Target: DUF86 domain-containing protein from Gammaproteobacteria; the sequence may be one domain of it.

Target sequence: MAQPDAVEFSYFQEQLMLTQKMVALLRYSFERTTPIAPLFETENFSTQINMEQAEILEGLTARFARLADTLTQKLFRAIDALELTDEGSLIDRFNRMEKRDIVTDAQTLIEMRKLTNKIAHDYVLEDLIPLYQSVFHQCDMLFNVVDAIANYAREQGWA

Starting binder sequence: DEAFLRRLLDYLASFARFVTGDDDDDDDDDEEAMLRVFSTPMGAMIAFYFVQDFYIIYLLERQ

Nothing here has been tested in a lab: the structures are predicted, and each effect is called from how favorable a structure prediction model computes the interface to be.

## Candidate 1: D23H

The starting binder is the first parent sequence. This candidate replaces D23, in the loop after the binder's first helix, with histidine. In the parent sequence, D23 uses its backbone to hydrogen-bond the target's R77.

The replacement is predicted to bind far more weakly, and the model no longer settles on a trustworthy placement for H23. Losing a negative charge near a positively charged arginine may contribute, but the modelled contact is too modest to explain so large a drop. The parent sequence stands.

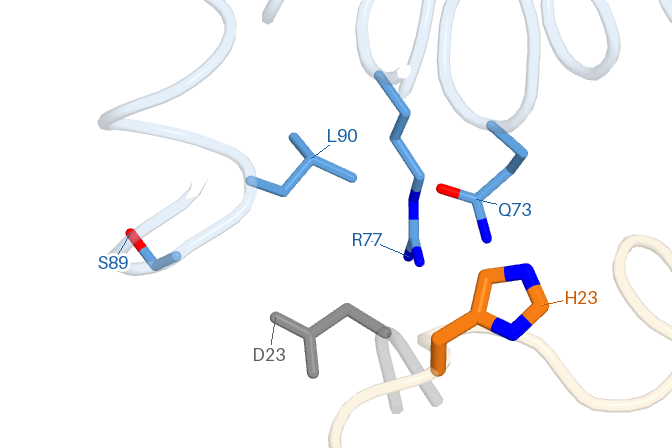
D23H, with the variant laid onto the earlier pose, showing the old side chain in gray, the new one in orange and target residues Q73, R77, S89 and L90 in blue. The close-ups each come from a single predicted structure, whose polar contacts are dashed; some don't hold up in repeat predictions, and the text doesn't count them.

## Candidate 2: D25E, I46G, Y49H

Three replacements arrive together. D25, in the same binder loop, forms a salt bridge with the target's R77. On the binder's third helix, I46 rests against the target's A62, while Y49 covers G59, A62 and R63 and hydrogen-bonds R66 through its backbone.

Together they are computed to be strongly unfavorable, with no dependable arrangement at any of the three positions. D25E at least keeps its charge, whereas I46G and Y49H both give up nonpolar surface, a likelier source of trouble. Their shares cannot be separated, and the parent sequence is kept.

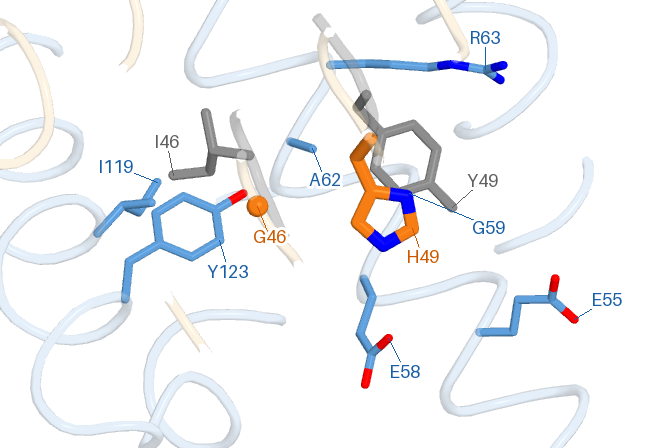
I46G and Y49H, with target residues E55, E58, G59, A62, R63, I119 and Y123.

## Candidate 3: M42E, M45R, D53E

All three positions lie on the binder's third helix. M42 makes only slight contact with the target's T61, I119, D122 and L131. M45 sits against E58. D53 forms salt bridges with R63 and R66 and also touches L25.

This candidate is predicted to bind far more weakly, and its interface cannot be read with confidence. One plausible problem is M42E, which brings a negative charge toward nonpolar residues and the acidic D122. Still, the trio was tested only as a set, so no single replacement can be blamed. The parent sequence is unchanged.

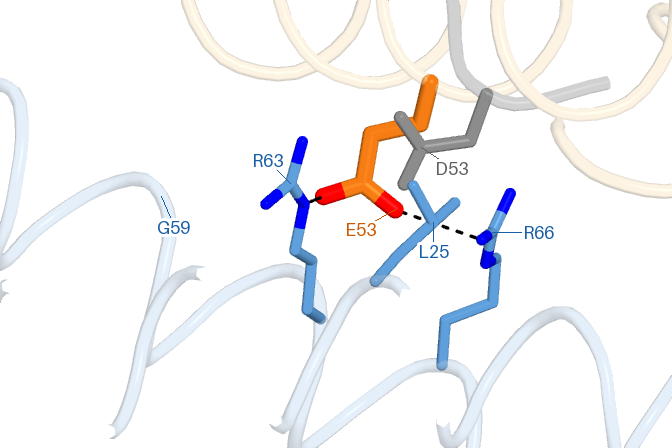
D53E, with target residues L25, G59, R63 and R66.

## Candidate 4: S14D

S14 lies on the binder's first helix, where it hydrogen-bonds the target's D69. The replacement puts an aspartate there.

On its own, this change is computed to be very unfavorable, and the position of D14 is not reliably predicted. The likely reason is charge: a small, neutral, polar side chain gives way to an acid facing another acid. The parent sequence carries on with S14.

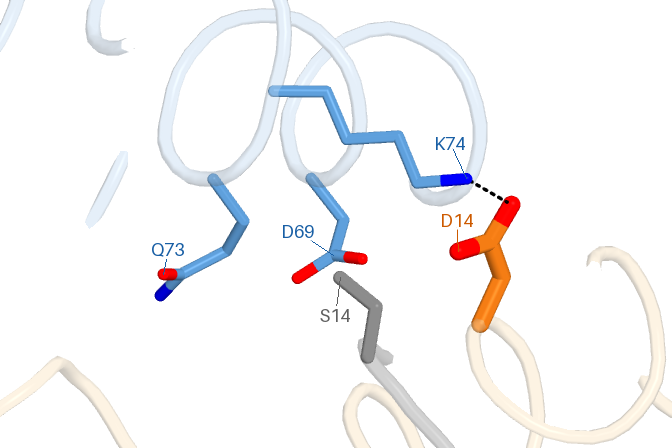
S14D, with target residues D69, Q73 and K74.

## Candidate 5: D10Y, F50K

D10, on the binder's first helix, pairs its negative charge with the target's K74. F50, on the third helix, lays its ring against R66. Tyrosine replaces the first and lysine the second.

The pair is predicted to bind far more weakly, without a dependable pose. D10Y removes a charge that suits K74, and F50K removes a nonpolar ring; either loss could matter, and nothing here tells them apart. Both replacements are dropped.

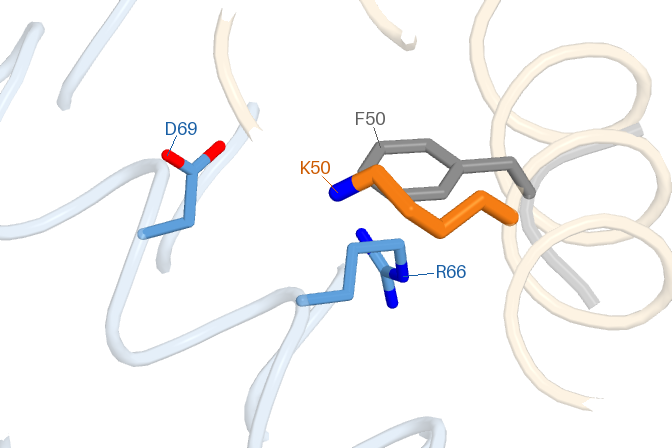
F50K, with target residues R66 and D69.

## Candidate 6: F18L, I46S

F18 is a broad contact on the binder's first helix, reaching the target's A68, D69, T72, Q73, R113 and T116, with a backbone hydrogen bond to R113. I46, on the third helix, rests against A62. Here they become leucine and serine.

The outcome is a large predicted loss of binding, and the model gives no firm placement for either new residue. Leucine lacks the aromatic ring and serine is small and polar, so both probably cover the target less well. The parent sequence remains as it was.

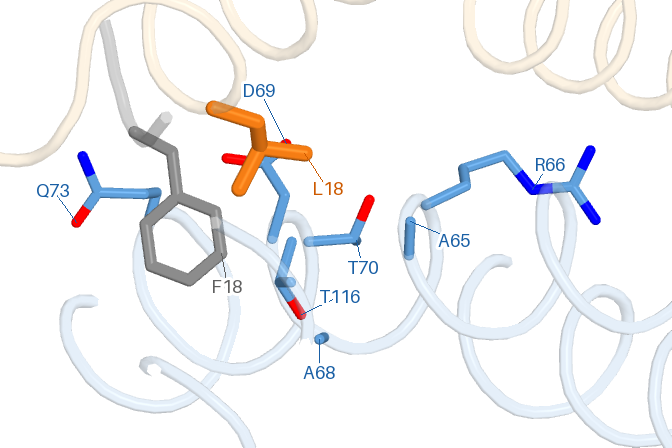
F18L, with the variant laid onto the earlier pose and target residues A65, R66, A68, D69, T70, Q73 and T116.

## Candidate 7: I46M, E61R

I46 again starts from its contact with the target's A62. E61, near the end of the binder's third helix, forms a salt bridge with K21. The replacements are methionine and arginine.

This candidate is computed to be about even with the parent sequence, which is retained. M46 reaches I119 and A120 as well as A62, while R61 lies along M17 and gives up the salt bridge. Nearby, the side chain of Y49 gains a hydrogen bond to the backbone of E55, but the residue loses its contacts with R63 and R66. These gains and losses may roughly cancel.

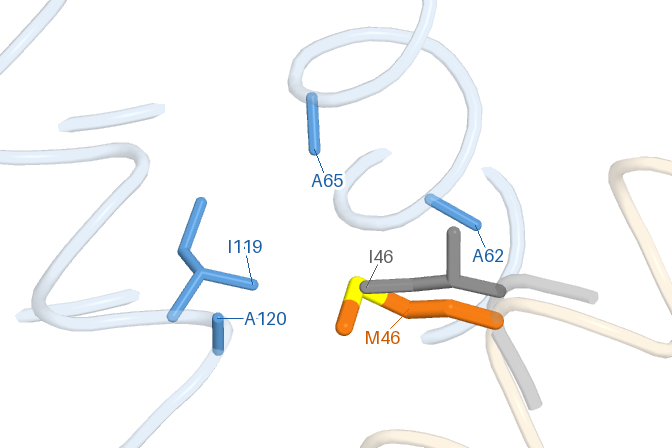
I46M, with target residues A62, A65, I119 and A120.

## Candidate 8: F15K, T40L, F50E

F15, on the binder's first helix, covers the target's A65, D69 and T116. T40, in a loop, touches Y123, and F50 lies against R66. They become lysine, leucine and glutamate.

The combination is predicted to bind far more weakly, and its pose is not trustworthy. F50E offers R66 an opposite charge, yet that does not rescue the candidate. Losing two nonpolar rings is a reasonable suspect, though the three effects remain entangled. The parent sequence is kept.

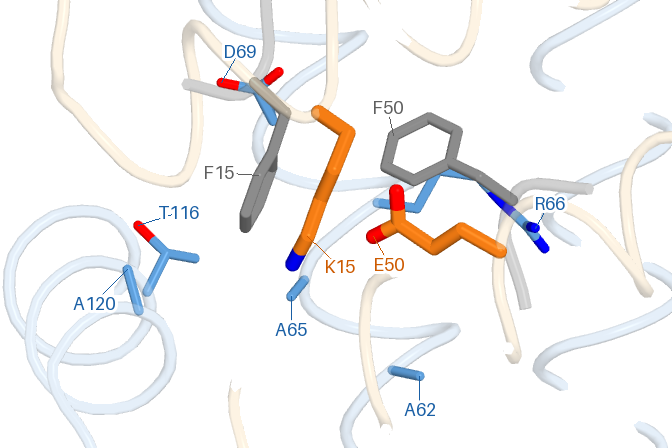
F15K and F50E, with target residues A62, A65, R66, D69, T116 and A120.

## Candidate 9: I46L

This candidate changes only I46, which touches the target's A62, to leucine.

I46L is predicted to bind more tightly, by a plain margin, and is carried forward into the parent sequence. L46 now contacts I119 as well as A62. Around it, V19 reaches T116, F50 reaches A62 and Y49 reaches E58, while the backbone hydrogen bonds from D23 to R77 and from Y49 to R66 disappear. The likely benefit is that leucine, equally nonpolar but differently shaped, fills this greasy patch better.

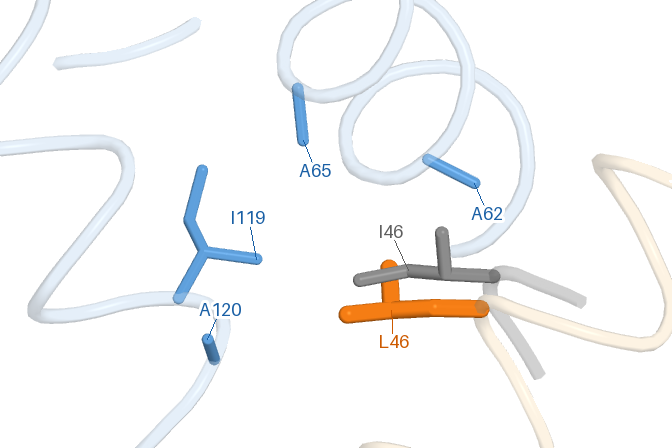
I46L, with target residues A62, A65, I119 and A120.

## Candidate 10: Y11V

Y11, on the binder's first helix, hydrogen-bonds the target's Q15 and lies across L18, M22, T70 and K74. Valine takes its place.

In this parent sequence the replacement is computed to be very unfavorable, and V11 has no reliable position. Valine has neither the ring nor the hydroxyl, so it probably cannot make the same set of contacts. Y11 stays.

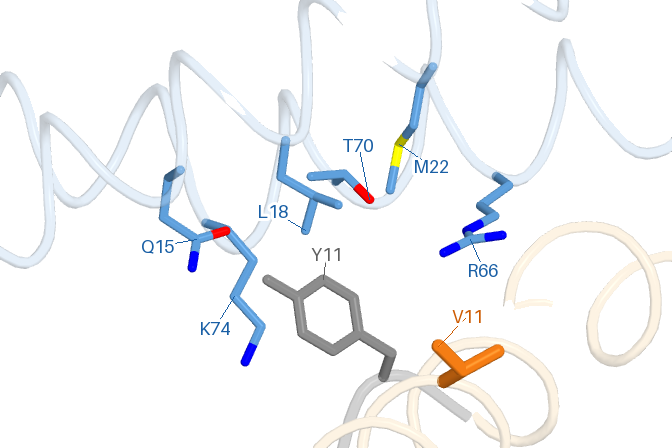
Y11V, with target residues Q15, L18, M22, R66, T70 and K74.

## Candidate 11: F18L

F18L returns, now alone and beside L46. In this parent sequence F18 also touches the target's L90, in addition to its earlier contacts.

The single replacement is predicted to bind far more weakly, again without a pose worth interpreting. Since leucine is also nonpolar, greasiness alone does not seem to be enough here; the size and aromatic character of the ring probably matter. F18 is retained.

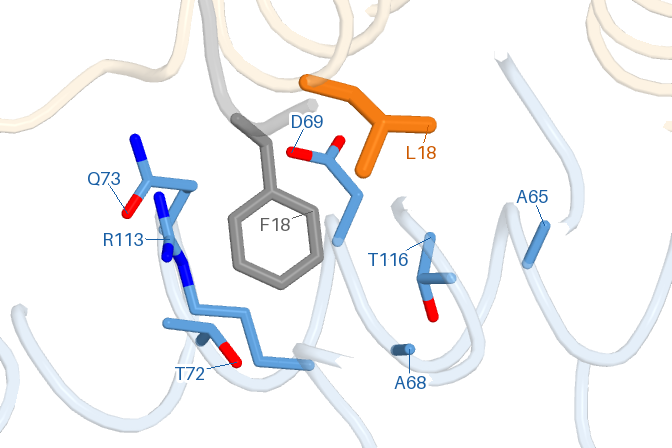
F18L, with the variant laid onto the earlier pose and target residues A65, A68, D69, T72, Q73, R113 and T116.

## Candidate 12: F18K, L46I

F18 becomes lysine while L46, which touches the target's A62 and I119, returns to the isoleucine of the starting binder.

The pair is computed to be far less favorable than the parent sequence, and the new contacts cannot be assigned. F18K discards the ring and brings a positive charge toward R113, a likely handicap. L46I undoes a change that was favorable by itself, so it may add to the loss. The parent sequence does not change.

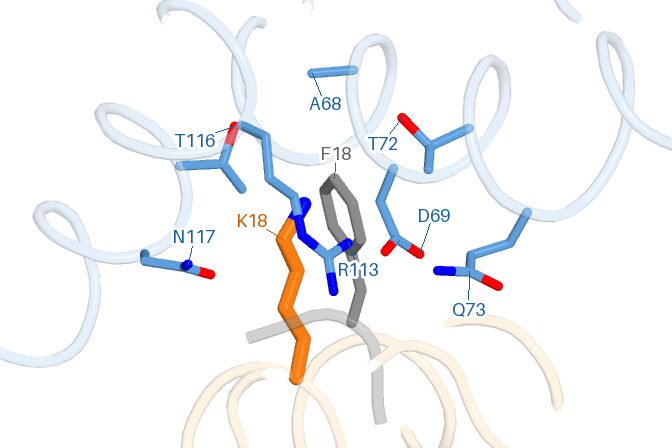
F18K, with target residues A68, D69, T72, Q73, R113, T116 and N117.

## Candidate 13: Y11S, D23Y, L46Y

Y11 brings its contacts with the target's Q15, L18, M22, T70 and K74. D23 now only brushes L90, and L46 covers A62 and I119. Serine replaces the first, and tyrosine replaces the other two.

This candidate is predicted to bind far more weakly, although its contacts can be read. Y23 lies against L90 and R113, and Y46 keeps A62 and I119 while its side chain hydrogen-bonds the backbone of I119. S11, however, just grazes R66 and D69, and F15 and V19 both lose T116. Serine is probably too small to replace Y11, but the other replacements may also contribute. None is adopted.

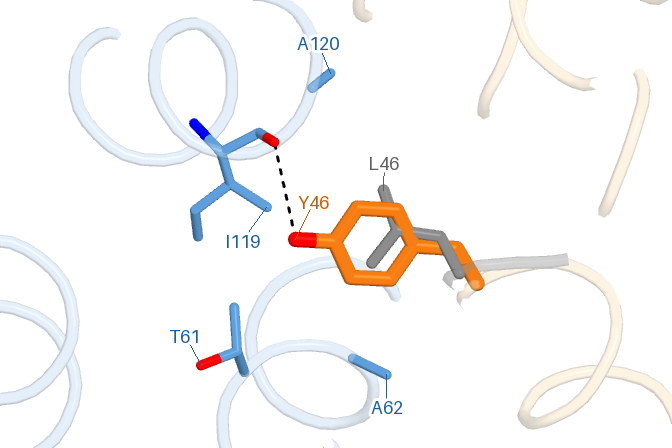
L46Y, with target residues T61, A62, I119 and A120.

## Candidate 14: F18R, V19Q

These neighbors sit on the binder's first helix. F18 makes its broad contact around the target's D69 and R113, while V19 touches T116 and A120 and hydrogen-bonds H121 through its backbone. They become arginine and glutamine.

The pair is computed to be plainly unfavorable. R18 forms a salt bridge with D69, but it also sits near the like-charged R113 and has lost most of F18's coverage. Q19 keeps only A120. Elsewhere, D10 loses its salt bridge with K74. One new charge pair probably does not repay the lost ring, and the parent sequence is kept.

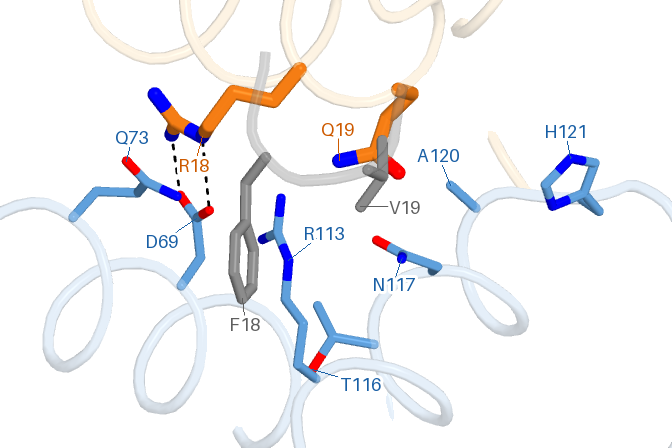
F18R and V19Q, with target residues D69, Q73, R113, T116, N117, A120 and H121.

## Candidate 15: F54Q, E61I

F54, on the binder's third helix, has only weak contact with the target's L18 and M22. E61 holds its salt bridge with K21. Glutamine and isoleucine replace them.

Together they are predicted to bind more tightly, again by a plain margin, and both enter the parent sequence. Q54 hydrogen-bonds R66, and I61 rests on M17. The gain comes despite the loss of E61's salt bridge and of D53's contacts with R66. A polar side chain beside arginine and a nonpolar one beside methionine are sensible matches, though the two contributions are not separated.

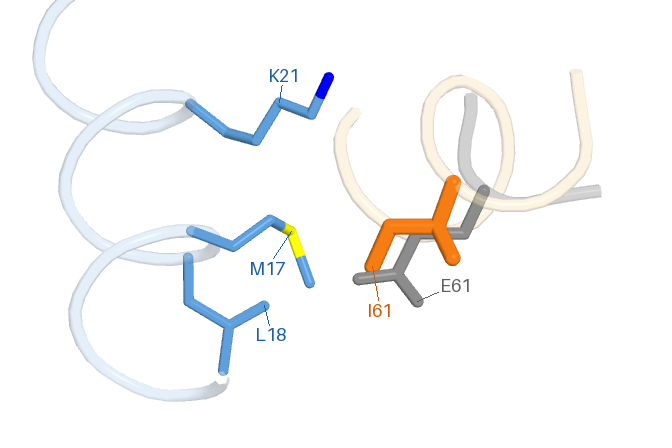
E61I, with target residues M17, L18 and K21.

## Candidate 16: M45T, I56R

M45 lies against the target's E58, and I56 has slight contact with L25 and R63. Both are on the binder's third helix; they become threonine and arginine.

The candidate is computed to be plainly less favorable. T45 hardly reaches E58, and R56 brings a positive charge close to R63. The smaller side chain and the charge repulsion could each contribute. Neither replacement is carried forward.

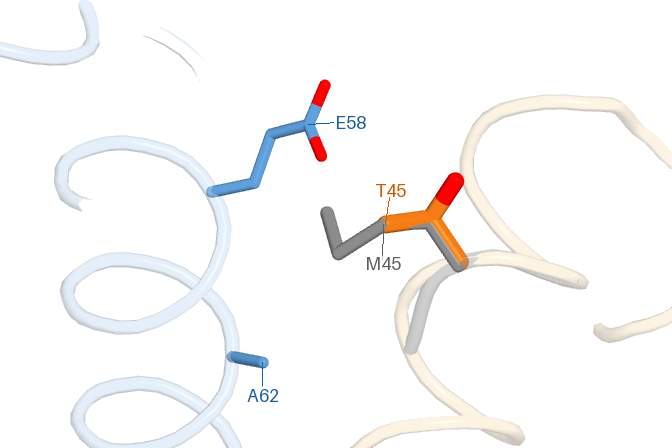
M45T, with target residues E58 and A62.

## Candidate 17: F18Y

This candidate replaces F18 with tyrosine and changes nothing else. F18 still covers the target's A68, D69, T72, Q73, R113 and T116.

The prediction shows no meaningful difference, so the parent sequence keeps F18. Y18 preserves those contacts and the backbone hydrogen bond to R113, then adds a side-chain hydrogen bond to T72. Meanwhile, M42 loses Y123. Keeping the aromatic ring probably explains why this replacement is tolerated.

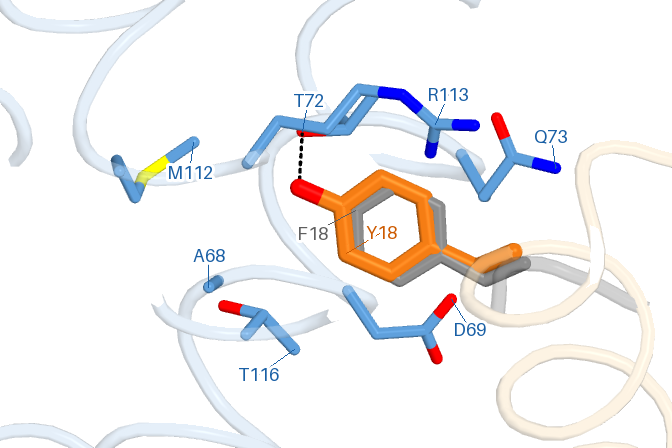
F18Y, with target residues A68, D69, T72, Q73, M112, R113 and T116.

## Candidate 18: S14N, F15Q

S14 hydrogen-bonds the target's D69, and F15 beside it covers A65, D69, T116 and A120. Asparagine and glutamine take their places.

The pair is predicted to bind far more weakly. N14 touches Q73 and hydrogen-bonds R113 through its backbone, while the side chain of Q15 hydrogen-bonds the backbone of A65. Against that, the salt bridges from R7 to E14 and from D10 to K74 are gone. Trading F15's nonpolar ring for a polar side chain is a likely cost, but S14N cannot be excluded. The parent sequence stands.

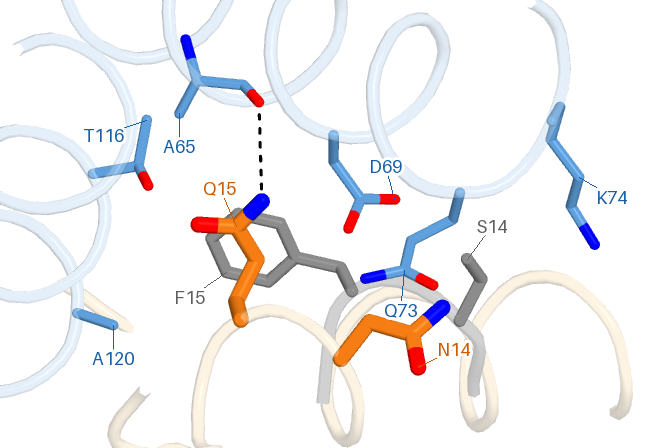
S14N and F15Q, with target residues A65, D69, Q73, K74, T116 and A120.

## Candidate 19: Y11V, F18Y, L60E

Y11V and F18Y reappear together, joined by L60E near the end of the binder's third helix. In the current parent sequence Y11 touches the target's M22 and K74, F18 makes its usual broad contact, and L60 lies on K21.

The trio is predicted to bind more tightly, by a plain margin, and is carried forward. V11 now rests on R66, Y18 adds its hydrogen bond to T72, and E60 forms a salt bridge with K21. That opposite-charge pairing is a plausible source of benefit. F18Y alone made no clear difference, while Y11V alone was very unfavorable in an earlier parent sequence, so the gain may depend on the combination.

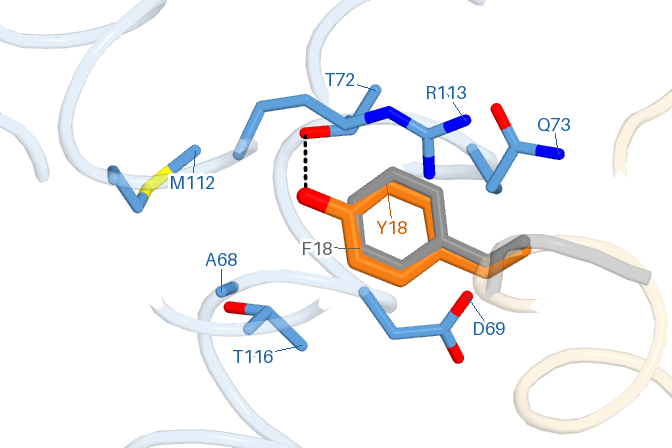
F18Y, with target residues A68, D69, T72, Q73, M112, R113 and T116.

## The best design and what this target wants

The overall best is the candidate with Y11V, F18Y and L60E added to I46L, F54Q and E61I. It is predicted to bind far more tightly than the starting binder.

Final binder sequence: DEAFLRRLLDVLASFARYVTGDDDDDDDDDEEAMLRVFSTPMGAMLAFYFVQDQYIIYLEIRQ

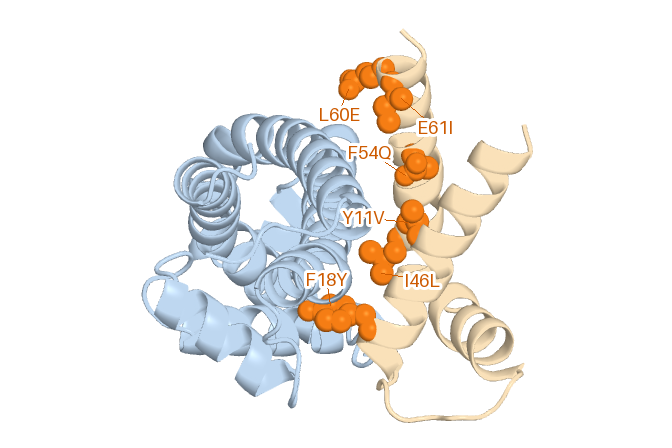
The whole final complex, with the target in pale blue, the binder in pale orange and the side chains that differ from the start as orange spheres.

The predictions favor a binder that lays two helices on this surface. On the first, position 18 wants an aromatic ring among the target's A68, T72, R113 and T116: phenylalanine and tyrosine serve about equally, leucine alone costs a great deal, and lysine and arginine appear only in weaker combinations. Position 15 probably also wants its nonpolar ring. Position 14 favors a small, neutral, polar side chain; an acid facing D69 is to be avoided. Position 11 depends on its surroundings, so valine there should be judged with its partners.

On the third helix, position 46 favors leucine against A62 and I119. Methionine came out even, but only alongside another change. Nonpolar residues at 45 and 50 look worth keeping, though their replacements were never tested alone. Farther along, the best design places glutamine at 54 near R66, glutamate at 60 near K21 and isoleucine at 61 near M17, a pattern supported by combinations rather than single changes.

Charge should complement the target. D10 opposite K74 and D53 opposite R63 fit that rule, as does R7 opposite E14, which was never varied. Added positive charge near R63 or R113 is best avoided. The loop at D23 also deserves caution, since histidine there is strongly unfavorable for reasons the contacts do not settle.